The target is large ribosomal subunit protein uL10 from Nitrospirota, or a portion of it: MDRTEKQAVVDKLHERFSRSRAAVLADYRGLTVEEVTGLRKKLRDSGVDLKVVKNTLARRAAQGTPAEGLAAHLRGPMAIALSYGDPVAPARLLAEFAKGQEKVKIMGGVVEGVFLDAAGIRRVAELPGLNALRGKIAGLLSAPAGRLVGVLAAPGGQVARVLKARAEAGS

The starting design is a minibinder of 70 residues: HESEEEEEKAEEYKLLQEIVDILNEQIQILEDKIRENEKEGKPEKNQKYKEEVTILKLLRRIFRERMAEL

Predicted complex (target, then binder):
Amino acid sequence: MDRTEKQAVVDKLHERFSRSRAAVLADYRGLTVEEVTGLRKKLRDSGVDLKVVKNTLARRAAQGTPAEGLAAHLRGPMAIALSYGDPVAPARLLAEFAKGQEKVKIMGGVVEGVFLDAAGIRRVAELPGLNALRGKIAGLLSAPAGRLVGVLAAPGGQVARVLKARAEAGS
Amino acid sequence: HESEEEEEKAEEYKLLQEIVDILNEQIQILEDKIRENEKEGKPEKNQKYKEEVTILKLLRRIFRERMAEL
Repeated sequence: MDRTEKQAVVDKLHERFSRSRAAVLADYRGLTVEEVTGLRKKLRDSGVDLKVVKNTLARRAAQGTPAEGLAAHLRGPMAIALSYGDPVAPARLLAEFAKGQEKVKIMGGVVEGVFLDAAGIRRVAELPGLNALRGKIAGLLSAPAGRLVGVLAAPGGQVARVLKARAEAGS
Repeated sequence: HESEEEEEKAEEYKLLQEIVDILNEQIQILEDKIRENEKEGKPEKNQKYKEEVTILKLLRRIFRERMAEL
């Protein structure tokens, strides 16, 4: 790839990073071409772009964007899952895929301009989707407040402890 | 039937509002800690606070979206 082609890749990726709400890094070593194609299609169906570019180009492209925090963490073969609308979608979809595919590892990401390590990204992935929330809240309306603590424990542990304390204070 | 559904929606809305109020309180506490560390010239202490604020704001958004449906 000559200098002009590299600059075009950087410019396009820079524009995408500038619009992104989330950019999640995944190590995808060992996946077959068919498996990568399937992952890309599943992500695209949910509005998530999967980009595989050389790390040096990705570092250049991330500068001056909400995704700038990625640069220090681009090591080895990385795929970048980008979302422009739903900041949770890349984390959720990659975490779901990784449950069935041990070769895929979440390595961290930037969400709403803040870098989160792999554990932080998994917390984002565990946030309830709107459909899950509809079911869980409807089922909890007749339940003790303690069950609500369980619904929120992984992503909002401090919130769950406060909710439990408020529920018990009326006893 | 319609009366039961409306009552369930009202109860759900109330519960969601309590959760959002708690999230707002926790976010404010963390944002105050971030501001304090910045004033003291110690912004490097803020990474974990910023991560937590980000996660709490995403959670708050999800609850607000559900409330808007009701």

The site is a largely hydrophobic surface with charged residues around it. The binder's first helix lies against target residues such as Ile137, Val162 and Leu163. Its second runs from the strand bearing the target's Leu116, past Val124 and Leu127, to Leu133 and Arg134. Any residue numbered above 70 belongs to the target. All structures and outcomes here are computed predictions, not measurements, and real binding may differ.

What happens if Lys48Glu reverses a charge in the binder's second helix?

Result: The mutant underperforms the starting design in silico. Lys48 forms a salt bridge with the target's Asp117, whereas glutamate finds no lasting partner. The binder shifts, and its Gln47 loses a hydrogen bond to the target backbone. An acid is probably unwelcome so near Asp117.

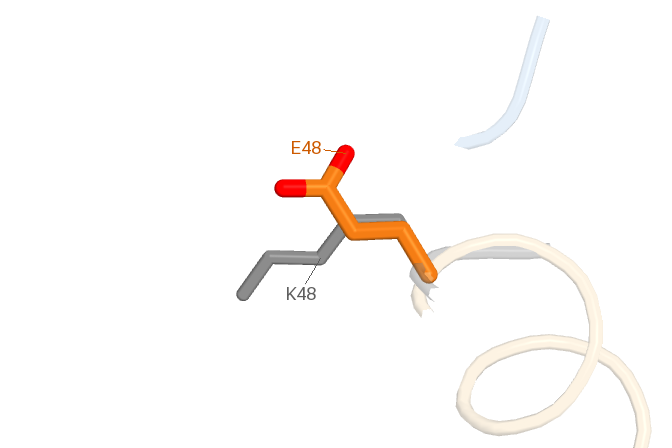
Lys48Glu, with the old binder laid onto the new pose, the old side chain gray and the new one orange; target residues, blue in close-ups, are too distant to be drawn here. Each close-up shows one of several predicted models, with close polar atoms joined by dashes; a bond that most other predictions lack is treated as absent in the text.

How does the binder respond to Leu58Lys, further along that helix?

Result: The replacement is predicted to be strongly deleterious. Leu58 nestles among the target's Pro87, Val88, Val124 and Leu127, and with lysine the binder cannot be placed reliably. The likely reason is the cost of burying a charge among nonpolar side chains.

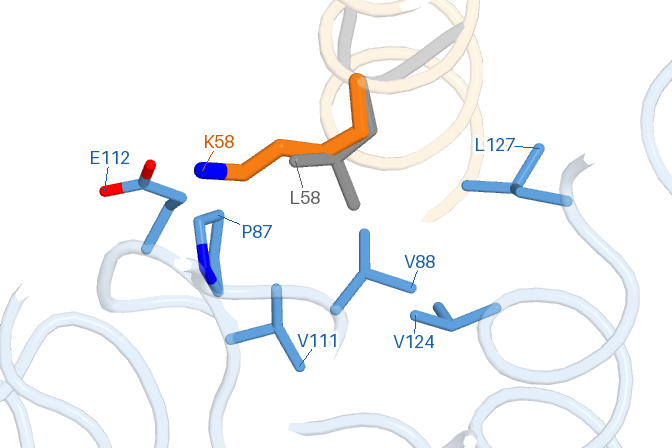
Leu58Lys laid onto the earlier pose, with target residues Pro87, Val88, Val124 and Leu127.

What about Glu65Gln, which turns an acid into an amide late in the second helix?

Result: This mutant outperforms the starting design in silico by a wide margin and becomes the working design. Either side chain only grazes the target's Leu130, so the contacts do not explain the gain.

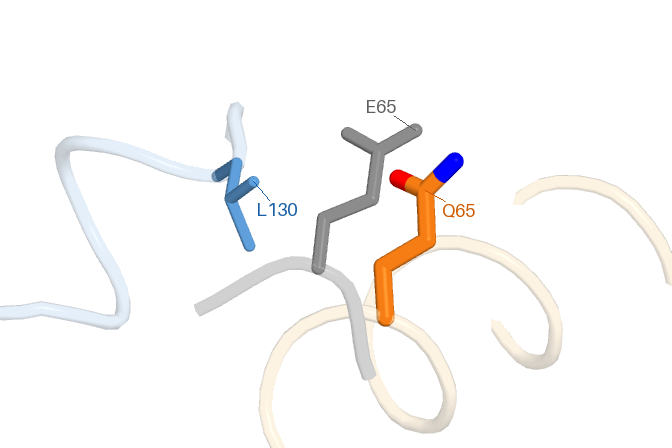
Glu65Gln beside the target's Leu130.

With Gln65 in place, what does Ile22Ala do in the binder's first helix?

Result: It is predicted to be deleterious, and Ile22 stays. Isoleucine reaches the target's Pro155, Gln158, Val159 and Val162, while alanine keeps only Gln158 and Val162. The binder's Leu23 picks up Val159, but that apparently does not make up for the missing bulk.

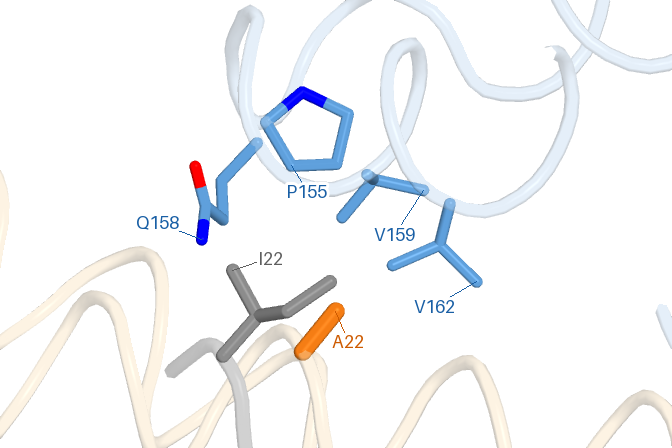
Ile22Ala with target residues Pro155, Gln158, Val159 and Val162.

Suppose Glu12Met puts a nonpolar side chain earlier in that helix. What follows?

Result: The mutant underperforms the working design in silico. Glu12 only brushes the target's Leu133 and Gly135. Methionine settles against Lys136 and Ile137, and the binder's Arg66 gains a hydrogen bond to the backbone of Leu133. These gains leave the outcome unexplained, a reminder that added contact need not make a better design.

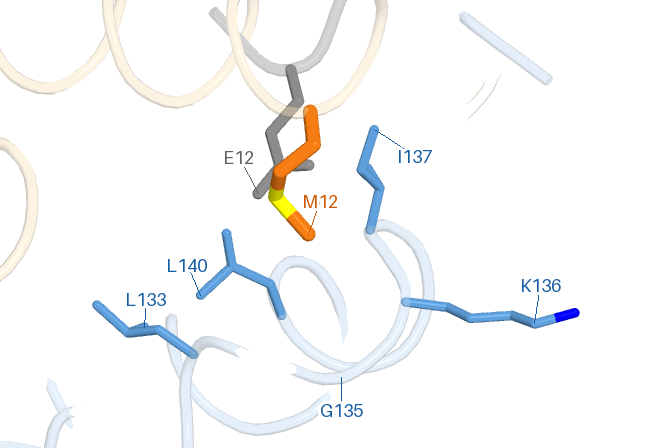
Glu12Met with target residues Leu133, Gly135, Lys136 and Ile137.

Back in the second helix, how does Glu52Ser fare?

Result: The prediction is a deleterious one. Glu52 pairs with the target's Arg123 in a salt bridge, and serine, short and uncharged, hardly reaches that arginine. Losing the charge pair seems to outweigh a new contact between the binder's Ile55 and the target's Val124.

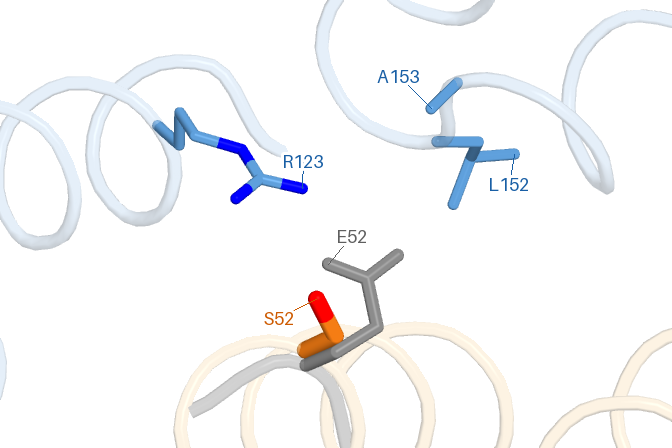
Glu52Ser with target residues Arg123, Leu152 and Ala153.

What should we expect from Gln47Leu, in the same helix?

Result: In silico, it underperforms the working design. Gln47 hydrogen-bonds to the backbone of the target's Phe115. A leucine side chain cannot do that, and it makes no stable contact of its own. The binder's Ile55 also leaves the target's Leu116, suggesting that the polar link helps seat the helix against the strand.

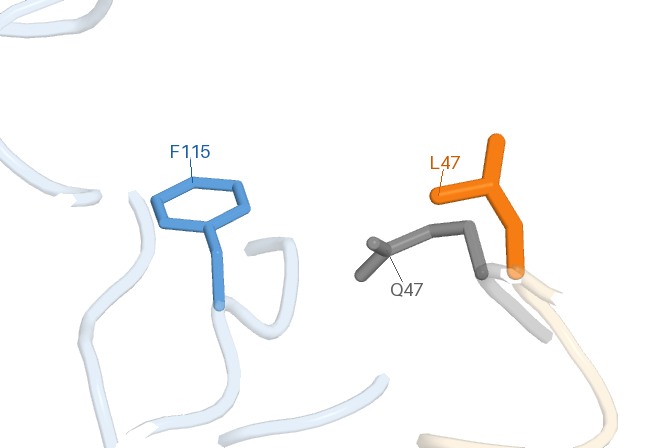
Gln47Leu beside the target's Phe115.

Leu15Ile exchanges one isomer for another in the first helix. Which way does it go?

Result: The replacement is predicted to be deleterious. Leu15 touches the target's Ile137, Val162, Leu163 and Arg166, and isoleucine trades these for Leu141. Branching closer to the backbone presumably gives a poorer fit, even at equal size.

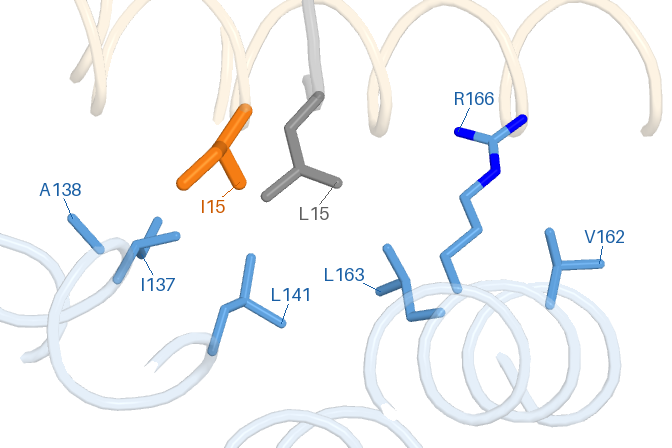
Leu15Ile with target residues Ile137, Leu141, Val162, Leu163 and Arg166.

And Leu15Met, an unbranched chain at the same position?

Result: This mutant underperforms badly in silico, so Leu15 is retained. Where leucine lies between the target's Ile137 and Leu163, methionine yields no dependable placement of the binder to inspect. Together with the isoleucine result, this suggests that leucine's shape matters beyond its hydrophobicity.

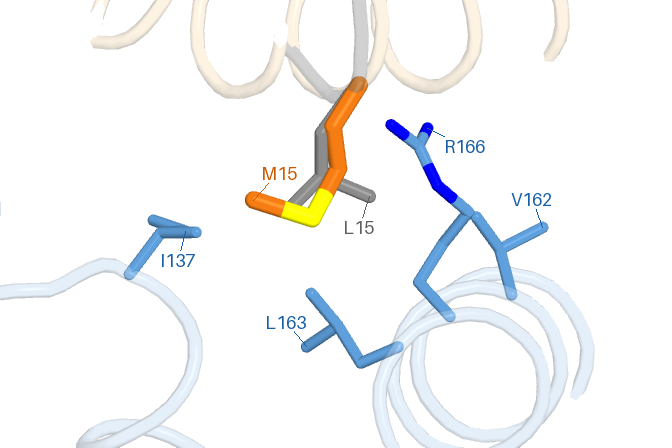
Leu15Met laid onto the earlier pose, with target residues Ile137, Val162, Leu163 and Arg166.

What comes of Glu51Phe, which puts an aromatic ring on the second helix?

Result: It is predicted to be strongly deleterious. Glu51 rests on the target's Leu116, close to the like charge of Asp117. Phenylalanine removes that repulsion but lies against Arg123 and Val124 instead. The binder moves, and even the salt bridge from its Glu18 to the target's Arg166 breaks. The ring may be too bulky for the original arrangement.

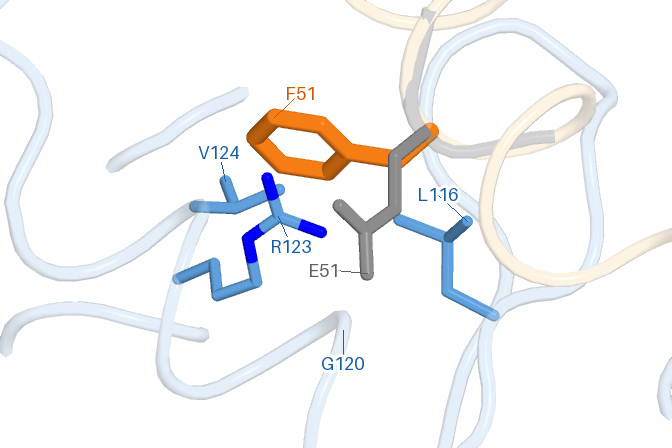
Glu51Phe, with the old binder laid onto the new pose, and target residues Leu116, Gly120, Arg123 and Val124.

How does Glu51Gln compare with the working design?

Result: The mutant outperforms it in silico, and Gln51 joins Gln65 in the new working design. Glutamine keeps the contact with the target's Leu116 and hydrogen-bonds to the backbone of Asp117, while the binder's Thr54 also reaches Leu116. The amide probably suits this spot because it preserves glutamate's shape, drops the repelling charge and can donate a hydrogen bond.

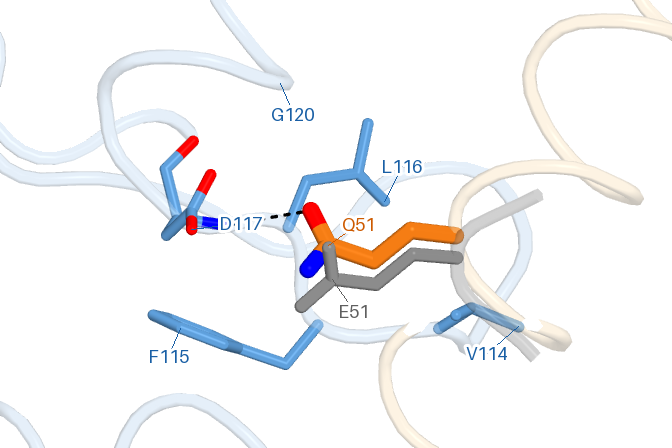
Glu51Gln with target residues Val114, Phe115, Leu116, Asp117 and Gly120.

What is the effect of Ile62Arg, further down the second helix?

Result: A strongly deleterious effect is predicted. Ile62 leans on the target's Leu133. Arginine gives that up for a salt bridge with Asp86 and a hydrogen bond to the backbone of Pro128, and it comes near the positive Arg92. The binder's Leu59 and Arg66 lose packing too. The new polar bonds apparently cannot repay the repulsion and the lost nonpolar contact.

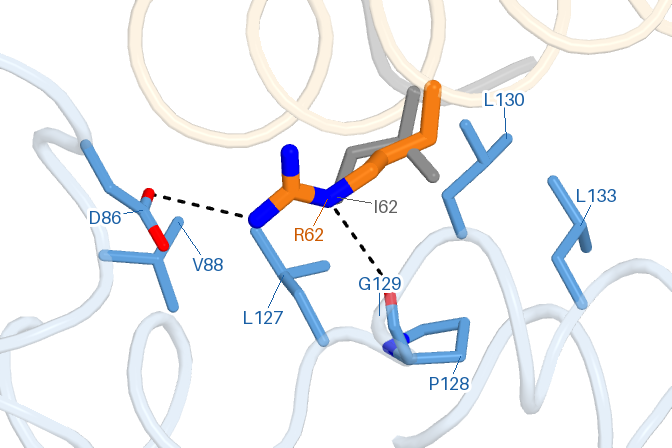
Ile62Arg with target residues Asp86, Pro128, Leu130 and Leu133.

Turning to the first helix, what does Glu18Pro bring?

Result: The mutant underperforms in silico. Glu18 makes a salt bridge with the target's Arg166, and proline has no persistent contact in its place. Proline also lacks the backbone hydrogen that a helix uses for bonding, so the lost bridge and a disturbed helix could both contribute.

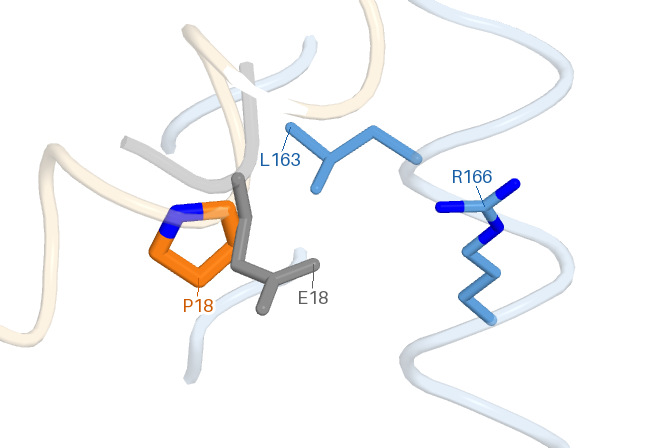
Glu18Pro with target residues Leu163 and Arg166.

What if Phe63Val swaps a ring in the second helix for a small branched side chain?

Result: That is predicted to be deleterious. Phe63 sits against the target's Leu133, which valine scarcely reaches. The binder repositions, its Leu59 parts from the target's Leu152, and its Glu25 takes over from Glu18 in pairing with Arg166. The ring may fill space that keeps the helices in position.

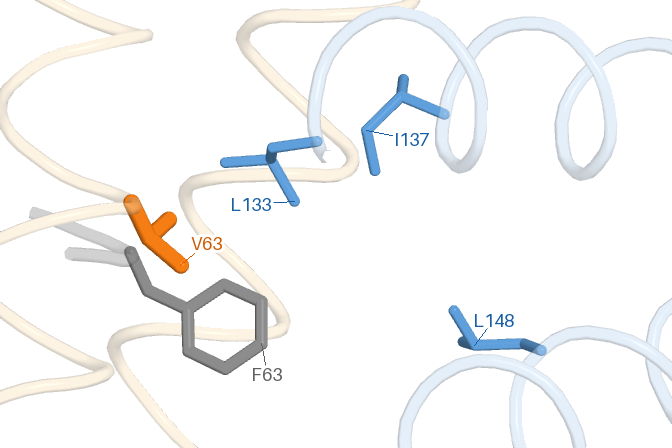
Phe63Val with target residues Leu133, Ile137 and Leu148.

Where does Phe63Ile, one carbon larger than valine, land?

Result: It also underperforms the working design in silico. Isoleucine only skims the target's Leu133, and the binder's Ile62 loses its hold on that residue, although the first helix gains contacts. Both replacements point to a need for phenylalanine's reach or flat shape.

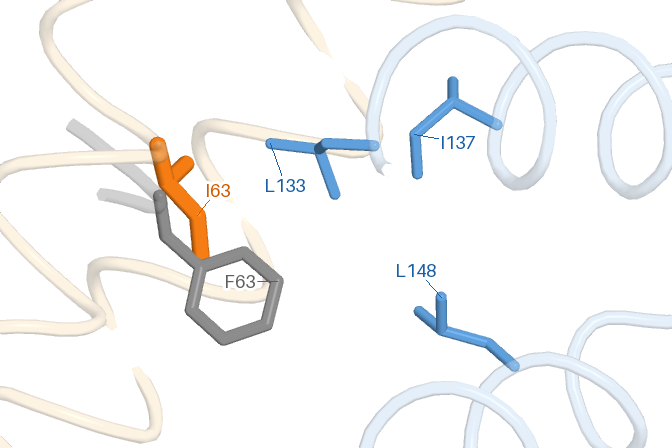
Phe63Ile with target residues Leu133, Ile137 and Leu148.

Next door, how does Ile62Leu turn out?

Result: The replacement is predicted to be deleterious, and Ile62 remains. Leucine keeps the contact with the target's Leu133 and adds Pro128 and Leu130. However, the binder's Leu59 loses Pro128, and its Gln26 loses Pro155. Leucine may be crowding a neighbor, though the contacts do not settle the matter.

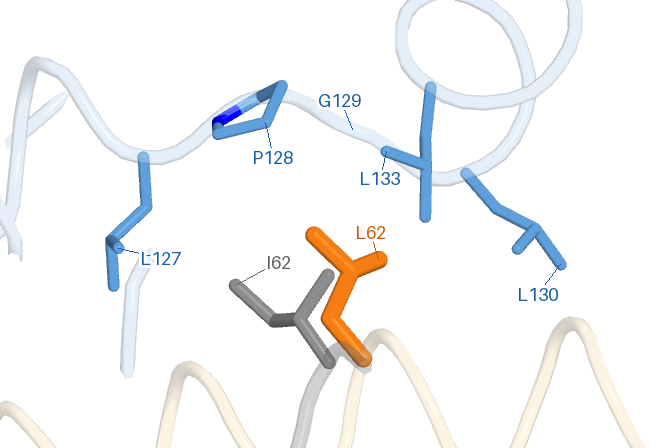
Ile62Leu with target residues Pro128, Leu130 and Leu133.

What follows from Lys14Asp, a charge reversal in the first helix?

Result: It is predicted to be neutral and is not carried forward. Lys14 lies near the like charge of the target's Arg166. Aspartate ends that repulsion but makes only glancing contact, while the backbone of the binder's Glu11 gains a hydrogen bond to Arg166. Position 14 may be too peripheral for its charge to count.

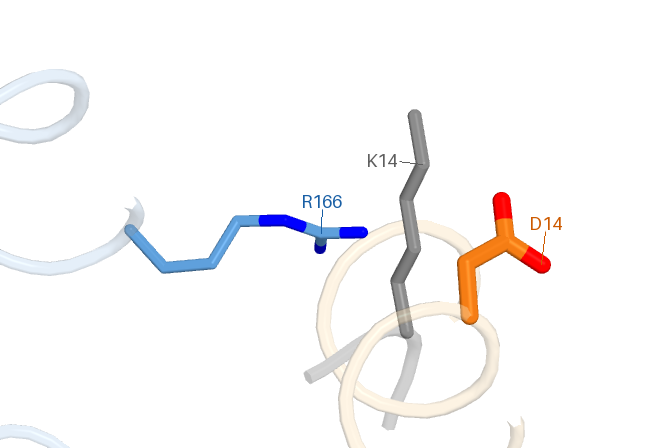
Lys14Asp beside the target's Arg166.

How much difference does Thr54Ile make in the second helix?

Result: The mutant is about level with the working design in silico, so Thr54 stays. Threonine touches the target's Val111 and Leu116, while isoleucine touches Val114 and Leu116. Trading one valine for another looks like an even exchange.

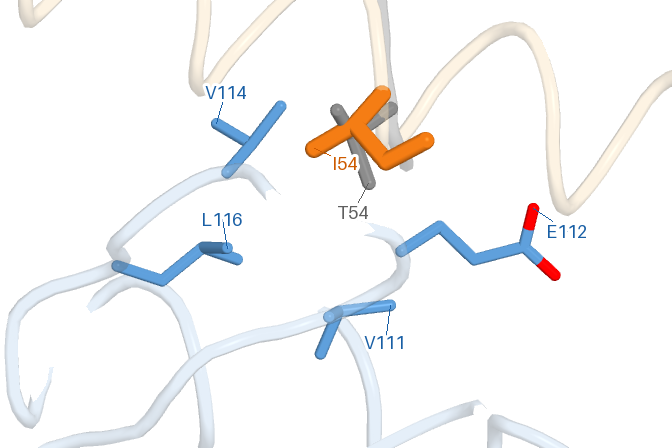
Thr54Ile with target residues Val111, Glu112, Val114 and Leu116.

The best design overall is Glu51Gln/Glu65Gln, which far outperforms the starting design in silico and has a confidently predicted interface: HESEEEEEKAEEYKLLQEIVDILNEQIQILEDKIRENEKEGKPEKNQKYKQEVTILKLLRRIFRQRMAEL

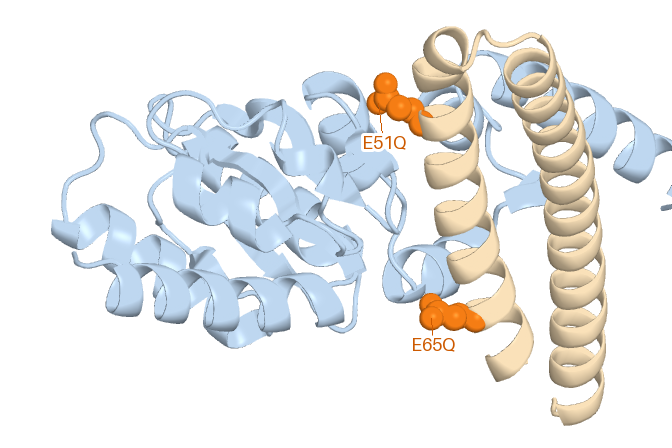
The final complex, with the target pale blue, the binder pale orange and the Glu51Gln/Glu65Gln side chains as orange spheres.

So what does this target want from a binder? The predictions favor a closely fitted nonpolar face across both helices. On the binder's second helix, that means Leu58 in the patch around the target's Val88 and Leu127, flanked by Ile55 and Leu59, with Ile62 and the ring of Phe63 against Leu133. On the first, it means leucine at 15 and the bulk of isoleucine at 22, facing the target helix that carries Val159 and Leu163.

Around that face, the predictions favor binder acids at 18 and 52 to meet the target's Arg166 and Arg123. They prefer glutamine to glutamate at 51, beside Asp117, and at 65, where the large benefit has no evident structural cause. The binder's Gln47 and Lys48 fare better than the replacements tried, although their contacts do not persist in the final model, while positions 14 and 54 show some latitude. The changes to avoid are a charge in the nonpolar face, smaller or reshaped side chains at 15, 22, 62 and 63, an aromatic ring at 51, an acid at 48 and a proline at 18.